# Side-chain changes in an antibody Fv against a DUF433 protein

The target is a bacterial DUF433 domain-containing protein.

Target sequence: MLDKRITIDPSICHGKPCIRGLRYPIEDILEWLASGMSIEEILADYEDLERADILASLDYAARLAQIKRVDRLVS

Starting Fv, with VH and VL each numbered sequentially: VH: EVQLVQSGAEVKKPGASVKVSCKASGYTFTSHSMHWVRQAPGQGLEWIGYIRLKSGETTYARKFQGRVTMTADTSTSTVYMELSSLRSEDTAVYYCARKLSRDVNAFDYWGQGTLVTVSS VL: DVQVTQSPSSLSASVGDRVTITCRSSQSVYRPRRGNNLSWYLHKPGKAPQLLIYEASNRASGVPDRFSGSGSGTDFTLTISSLQPEDFATYYCQQSRGLPWTFGQGTKVEIK

Folding the sequences together gives this model.
């Protein structure tokens, strides 16, 4: 299940969404893909990551992109 | 001490397959990926591909896609590389090589090499 | 694919000489947060390759300080400050920024 791979823990990367409690914020994964890295290149560079982790990050971004109107969230 | 010990030299005919083993010791086997590199006579070094030992996932250079298979046996800390449909240009010394760390794309330990000779 | 080209293909030198080998990549091997994905190896016939330099400038464990690496982006240099008898070998650079990882064609350092 891709959504089980994303964790939010205040003690890890300042509470950013991260992969499986590791210090891999999904924003970094998305940035690597956007910079032109292939999934295979990311996996070769970052051996703590799995293919499903990369897919989970993309799924997270796809769900955010379905928002019809952007509202400002106050925490 | 880290050691990578490869199987012995092989002589094959064109069209056959060869399977080279690489037994690792002296470290946690699954904490480093294993890469394969070859050197044909009078030629330089050529990267073939690698296997991630935690997942068994592999990535091969396009040149070898469809002819190479890398597998591992974690119970014996051994990686295998099988190359099929051998041709004379596959004559080479084949090395296994350990990636230095999860964060460094260099090969810090290498096997002793396995000569594969393909001849009629 | 990222290609790397070494220069010279061979050279003759004497013990004590300063030796410089260059490596040029067809694309930058730099990655943010990872640095320059460029390594140098020493290879003698009948032996496994030996890592000398990783990430362009870091000496591997046990490598003498006469070996140094420099450069960034596309242009890199391996320097041997004072050549020793055990340094006569073939040297390879390797890029690991993009798949497939590729090696230079090699530089053979021979006794003059």
């Amino acid at each position: 299940m891709l959504d089980k791979r994303i964790t939010i823990d205040p003690s890890i990367c300042h509470g950013k969404p991260c992969i499986r409690g590791l210090r891999y914020p999904i924003e970094d994964i998305l940035e690597w893909l956007a910079s032109g890295m292939s999934i295979e290149e990311i996996l070769a560079d970052y051996e703590d990551l799995e293919r499903a982790d990369i897919l989970a990050s993309l799924d997270y971004a796809a769900r955010l992109a379905q928002i019809k109107r952007v509202d400002r969230l106050v925490s | 001490e880290v050691q990578l010990v490869q199987s012995g030299a092989e002589v094959k005919k064109p069209g056959a397959s060869v399977k080279v083993s690489c037994k690792a010791s002296g470290y946690t086997f699954t904490s480093h990926s294993m890469h394969w590199v070859r050197q044909a006579p009078g030629q330089g070094l050529e990267w073939i591909g690698y296997i991630r030992l935690k997942s068994g996932e592999t990535t091969y250079a396009r040149k070898f896609q469809g002819r190479v298979t890398m597998t591992a046996d974690t119970s014996t800390s051994t990686v295998y590389m099988e190359l099929s449909s051998l041709r004379s240009e596959d004559t080479a010394v084949y090395y296994c090589a350990r990636k230095l760390s999860r964060d460094v794309n260099a090969f810090d330990y290498w096997g002793q090499g396995t000569l594969v000779t393909v001849s009629s | 694919d990222v290609q790397v080209t070494q220069s010279p293909s061979s050279l003759s030198a004497s013990v004590g000489d300063r030796v410089t080998i260059t490596c040029r990549s067809s694309q930058s091997v730099y990655r943010p947060r990872r640095g320059n994905n460029l390594s140098w190896y020493l290879h003698k016939p009948g032996k496994a390759p030996q890592l000398l330099i990783y990430e362009a400038s870091n000496r591997a464990s046990g490598v003498p300080d006469r070996f140094s690496g420099s450069g960034s982006g596309t242009d890199f240099t391996l320097t041997i400050s004072s050549l020793q008898p055990e340094d006569f070998a073939t040297y390879y650079c390797q890029q690991s920024r993009g798949l497939p990882w590729t090696f230079g064609q090699g530089t053979k350092v021979e006794i003059k």

All structures and binding effects described here are computed, and confirming them would take experiments.

1. VH p.Lys99Ser, in CDR-H3, ranks lower than the starting design, which remains the running best. The lysine lies against target Glu47, forms a salt bridge with it and hydrogen-bonds to the backbone of target Ala44. The mutant has no reliable pose, but serine probably lacks both the reach and the charge for this role.

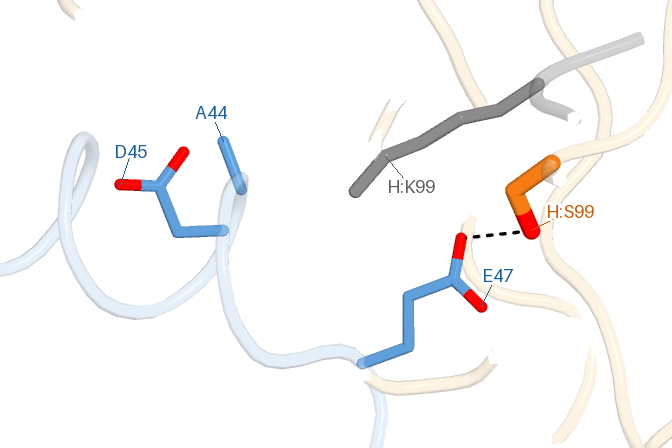
VH p.Lys99Ser is shown with the old side chain in gray, the new one in orange and target Ala44, Asp45 and Glu47 in blue. These views use one predicted model apiece and draw its polar contacts as dashes; some don't hold up in repeat predictions, and the text doesn't count them.

2. VH p.Asp103Met, also in CDR-H3, is predicted to be harmless, ranking about level with the running best. The aspartate only grazes target Asp45, whereas methionine rests against target Tyr46. Trading a negative charge for this nonpolar contact brings no clear advantage, and the change is not kept.

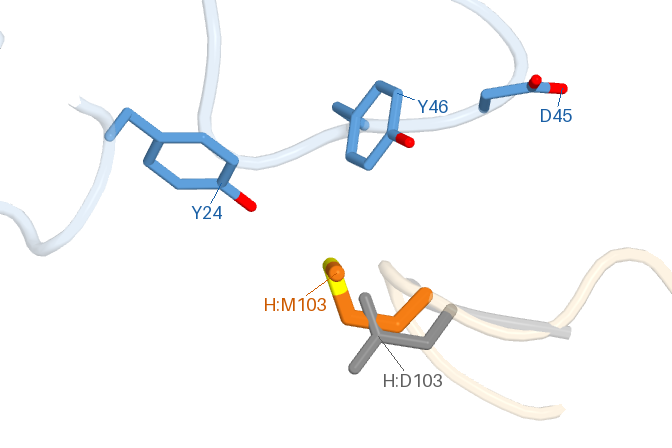
VH p.Asp103Met is shown with target Tyr24, Asp45 and Tyr46.

3. VH p.Arg52Asp, in CDR-H2, is expected to hurt. The arginine hydrogen-bonds to the backbone of target Leu43, Glu47 and Leu49 and packs against the first two. Aspartate cannot donate such bonds and would bring negative charge to an acidic loop, which may explain why the mutant cannot be placed with confidence. Arginine stays.

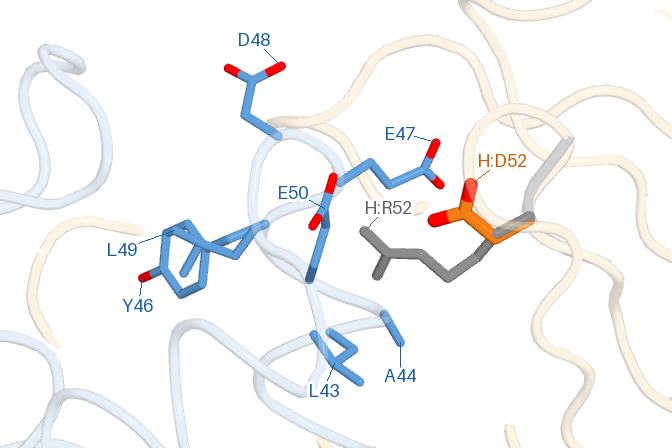
VH p.Arg52Asp is overlaid on the earlier design's pose, near target Leu43, Glu47 and Leu49.

4. With VL p.Leu99Asn, in CDR-L3, computed binding goes down. The leucine packs against target Glu40 and Glu41, and its backbone hydrogen-bonds to the latter. No dependable pose emerges for asparagine. Even glutamate has a nonpolar stem, which a short polar amide may cover less well, and leucine is retained.

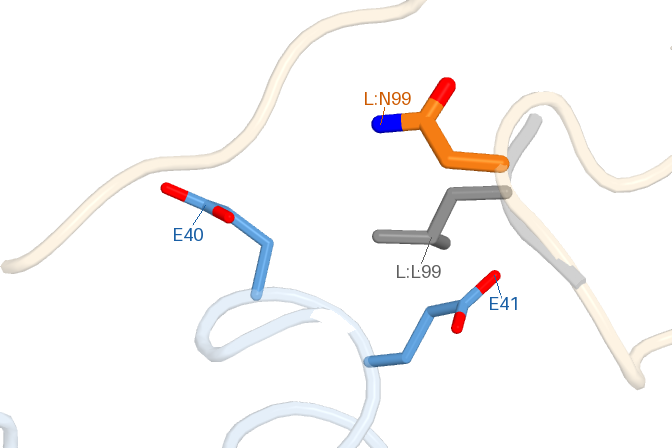
VL p.Leu99Asn is superimposed on the earlier design's pose, beside target Glu40 and Glu41.

5. For VL p.Leu99Lys, the predicted effect is negative. A positive charge might seem a natural partner for target Glu40 and Glu41, yet the mutant's placement is uncertain. The fit of the branched leucine against these residues appears to matter more than matching their charge, and the running best is unchanged.

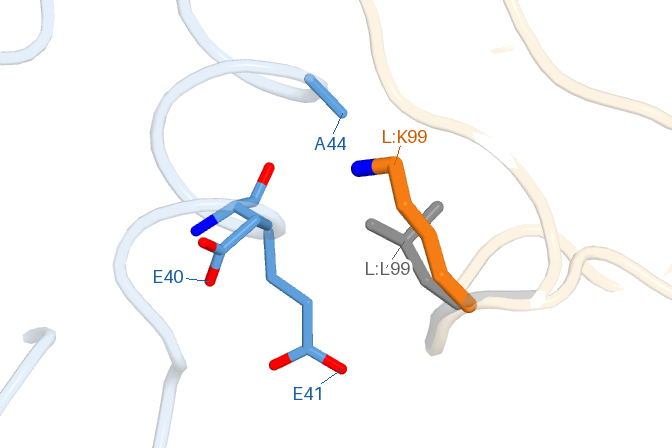
VL p.Leu99Lys is laid onto the earlier design's pose, with target Glu40, Glu41 and Ala44.

6. VH p.Lys99Gln is predicted to be harmful and is set aside. Glutamine is longer than serine and can donate hydrogen bonds, but it cannot replace the salt bridge to target Glu47. Although neither mutant gives a trustworthy structure, together they suggest that the lysine's charge matters here.

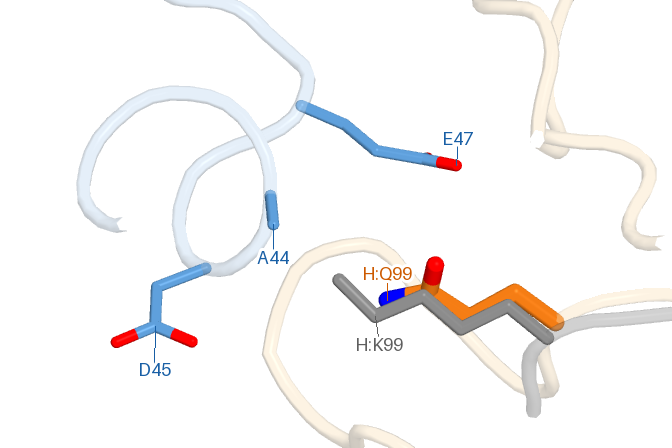
VH p.Lys99Gln is shown with target Ala44, Asp45 and Glu47.

7. The VL p.Leu99Pro mutant ranks lower, so the starting design is still the running best. Its contacts cannot be assigned reliably. Proline has no backbone NH and restricts the shape of a loop, so it plausibly sacrifices the hydrogen bond to target Glu41 along with some of the leucine's packing.

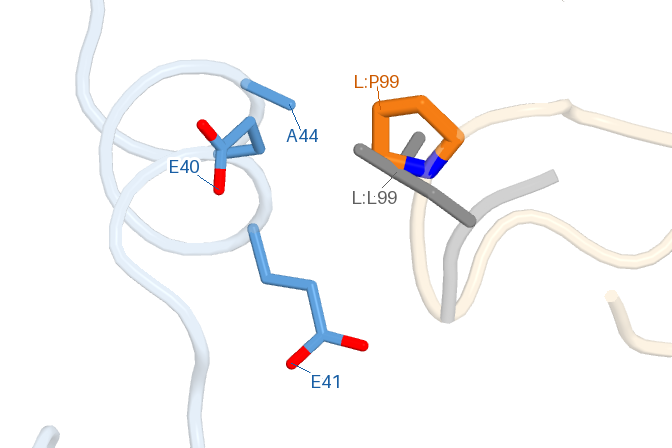
VL p.Leu99Pro is shown with target Glu40, Glu41 and Ala44.

8. With VH p.Arg102Lys, in CDR-H3, computed binding goes up, and the mutant becomes the running best. Arginine forms a salt bridge with target Asp48 while leaning on target Glu47. Lysine keeps the bridge and packs against Asp48 itself. Since the charge is the same, the gain may come from a better fit of the smaller ammonium group against this acidic loop.

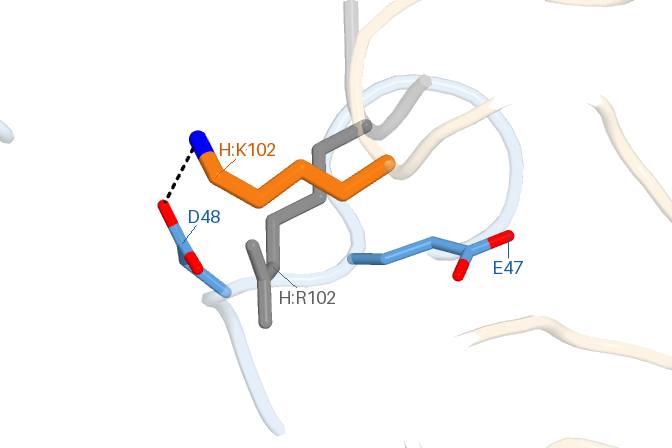
VH p.Arg102Lys is shown with target Glu47 and Asp48.

9. VL p.Leu99Pro, now made alongside VH Lys102, ranks far lower than the running best and is dropped. Leucine still provides packing against target Glu40 and Glu41 and the backbone hydrogen bond, while proline again yields no credible pose. The improvement in CDR-H3 apparently does not make these contacts dispensable.

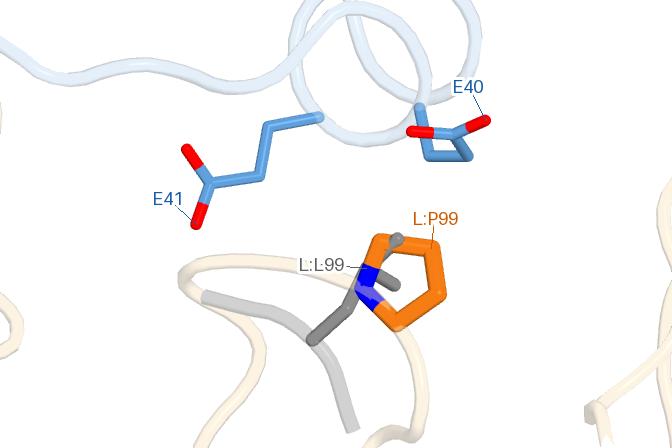
VL p.Leu99Pro is shown with target Glu40 and Glu41.

10. For VH p.Arg52Tyr, the predicted effect is strongly negative, and arginine is kept. Tyrosine is large, but its rigid ring and lone hydroxyl are unlikely to reproduce the bonds to the backbone of target Leu43, Glu47 and Leu49. The mutant's geometry is uncertain; taken with the aspartate result, the loss points to a need for arginine's charged, hydrogen-donating tip.

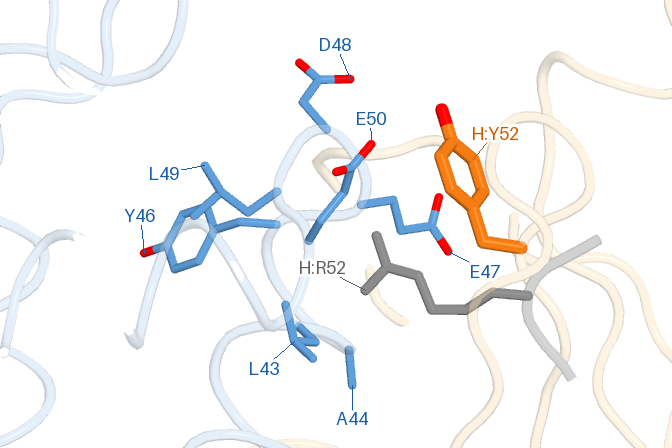
VH p.Arg52Tyr is shown among target residues including Leu43, Glu47 and Leu49.

11. VL p.Arg34Phe, in CDR-L1, is expected to hurt greatly. The arginine lies against target Asp45 and Tyr46 and hydrogen-bonds to the Asp45 backbone. Phenylalanine could in principle pack against a tyrosine, but no convincing complex is predicted. Losing a donor and a positive charge beside an acidic surface is the likely cause, and the change is discarded.

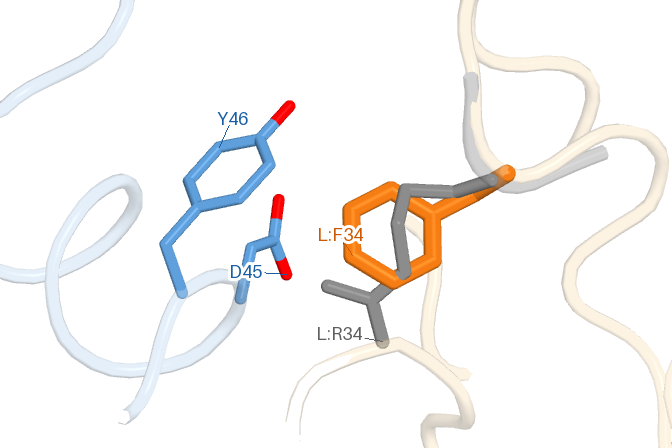
VL p.Arg34Phe is shown with target Asp45 and Tyr46.

12. With VL p.Leu99Thr, computed binding goes down sharply, leaving the running best as it is. Threonine is shorter and more polar than leucine and branches next to the backbone, so it may pack poorly against target Glu40 and Glu41. That remains an inference because, like the other replacements here, it gives no reliable pose.

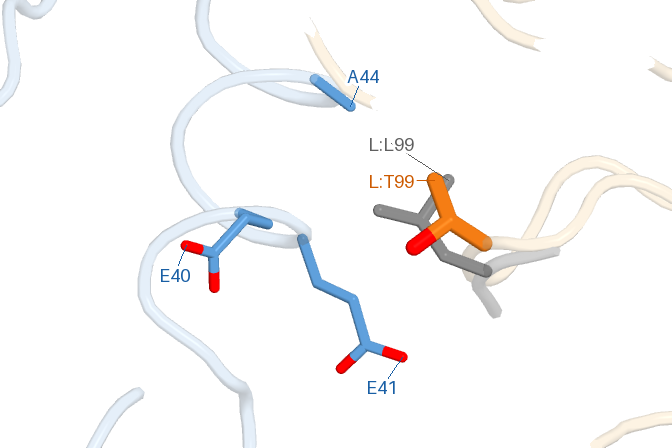
VL p.Leu99Thr is overlaid on the earlier design's pose, with target Glu40, Glu41 and Ala44.

13. VL p.Gly98Arg, in CDR-L3, ranks far higher and is carried forward with VH Lys102. Glycine hardly reaches target Glu41, whereas arginine forms a salt bridge with it and hydrogen-bonds to the backbone of target Gly36. Elsewhere, VH Lys102 gains a backbone-to-backbone hydrogen bond with target Glu47, and VL Arg31 gains packing and a hydrogen bond with target Tyr46. The long cationic side chain probably helps both directly and by settling the wider interface.

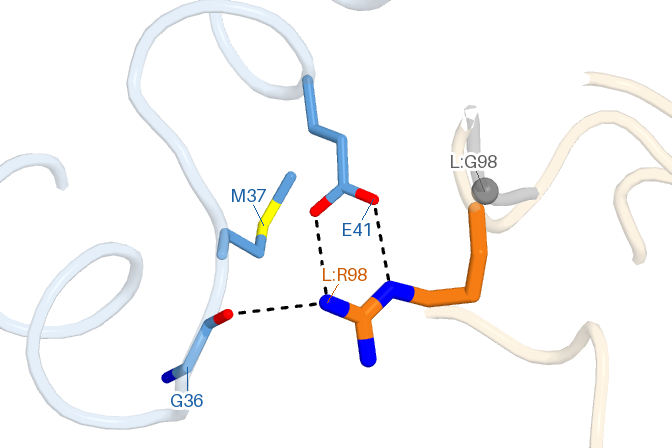
VL p.Gly98Arg is shown with target Gly36, Met37 and Glu41.

14. VH p.Tyr50Phe, in CDR-H2, is predicted to be helpful and joins the running best. Tyrosine packs against target Ala44 and hydrogen-bonds to its backbone; phenylalanine gives up the bond but contacts both Ala44 and target Leu43. In addition, VH Lys99 gains a hydrogen bond to the target Asp45 backbone, while VH Lys102 and VH Asn105 gain packing against target Glu47 and Asp45, respectively. Removing the hydroxyl may allow a closer fit that outweighs the lost bond.

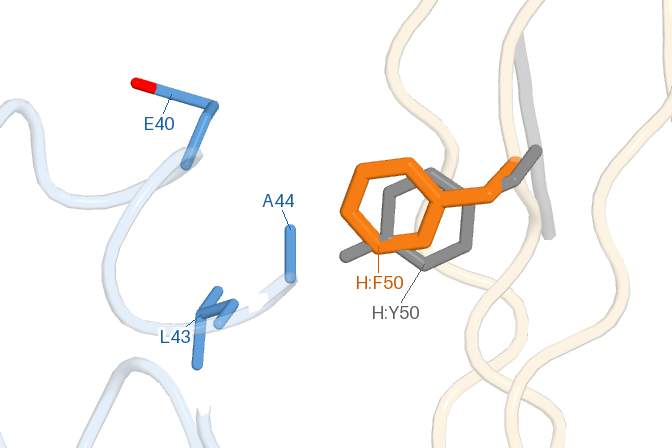
VH p.Tyr50Phe is shown with target Glu40, Leu43 and Ala44.

15. VH p.Ser31Ala, in CDR-H1, ranks lower and is not kept. Both residues merely brush target Glu47, so their own contacts do not explain the result. Packing is lost elsewhere, between VH Phe50 and target Leu43, VH Lys99 and target Glu47, and VH Lys102 and target Asp48, which suggests an indirect effect on how the loops sit.

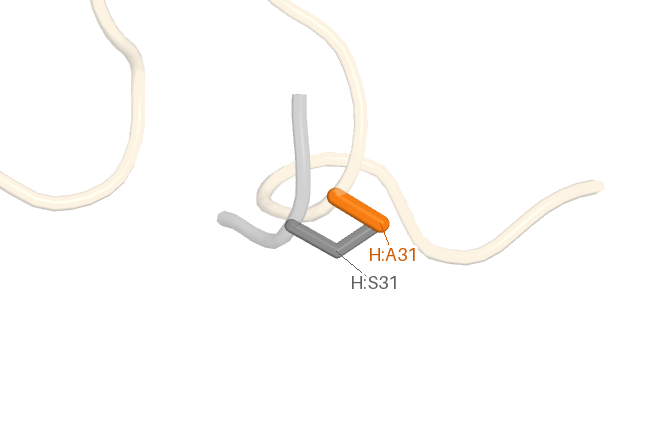
VH p.Ser31Ala is shown with no target residue close enough to be drawn.

The best design overall is mutant 14, which combines VH p.Tyr50Phe, VH p.Arg102Lys and VL p.Gly98Arg. It ranks far higher than the starting design, and its interface is predicted with confidence.

Final Fv: VH: EVQLVQSGAEVKKPGASVKVSCKASGYTFTSHSMHWVRQAPGQGLEWIGFIRLKSGETTYARKFQGRVTMTADTSTSTVYMELSSLRSEDTAVYYCARKLSKDVNAFDYWGQGTLVTVSS VL: DVQVTQSPSSLSASVGDRVTITCRSSQSVYRPRRGNNLSWYLHKPGKAPQLLIYEASNRASGVPDRFSGSGSGTDFTLTISSLQPEDFATYYCQQSRRLPWTFGQGTKVEIK

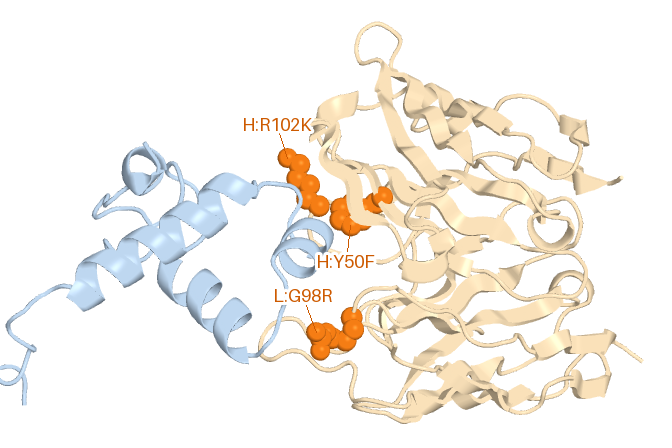
The whole final complex shows the target in pale blue and the Fv in pale orange, with side chains that differ from the start as orange spheres.

Against this acidic surface, the predictions favor long, positively charged side chains at particular sites: VH Lys99 at target Glu47, lysine over arginine at VH 102 beside target Asp48, and VL Arg98 at target Glu41. They also favor VH Arg52 and VL Arg34, which donate hydrogen bonds to the target backbone. Further modelled salt bridges, untested by any change, join VL Arg31 to target Asp45, VL Arg33 to target Asp28 and Glu31, and VH Glu57 to target Arg51.

Along the target helix from Glu40 to Ala44, the predictions favor nonpolar packing by VL Leu99 and VH Phe50, and they prefer serine to alanine at VH 31 despite its marginal contact. They disfavor neutral or acidic replacements for the basic anchors, aromatic rings in place of the backbone-binding arginines, and polar residues, proline or even a complementary charge at VL 99.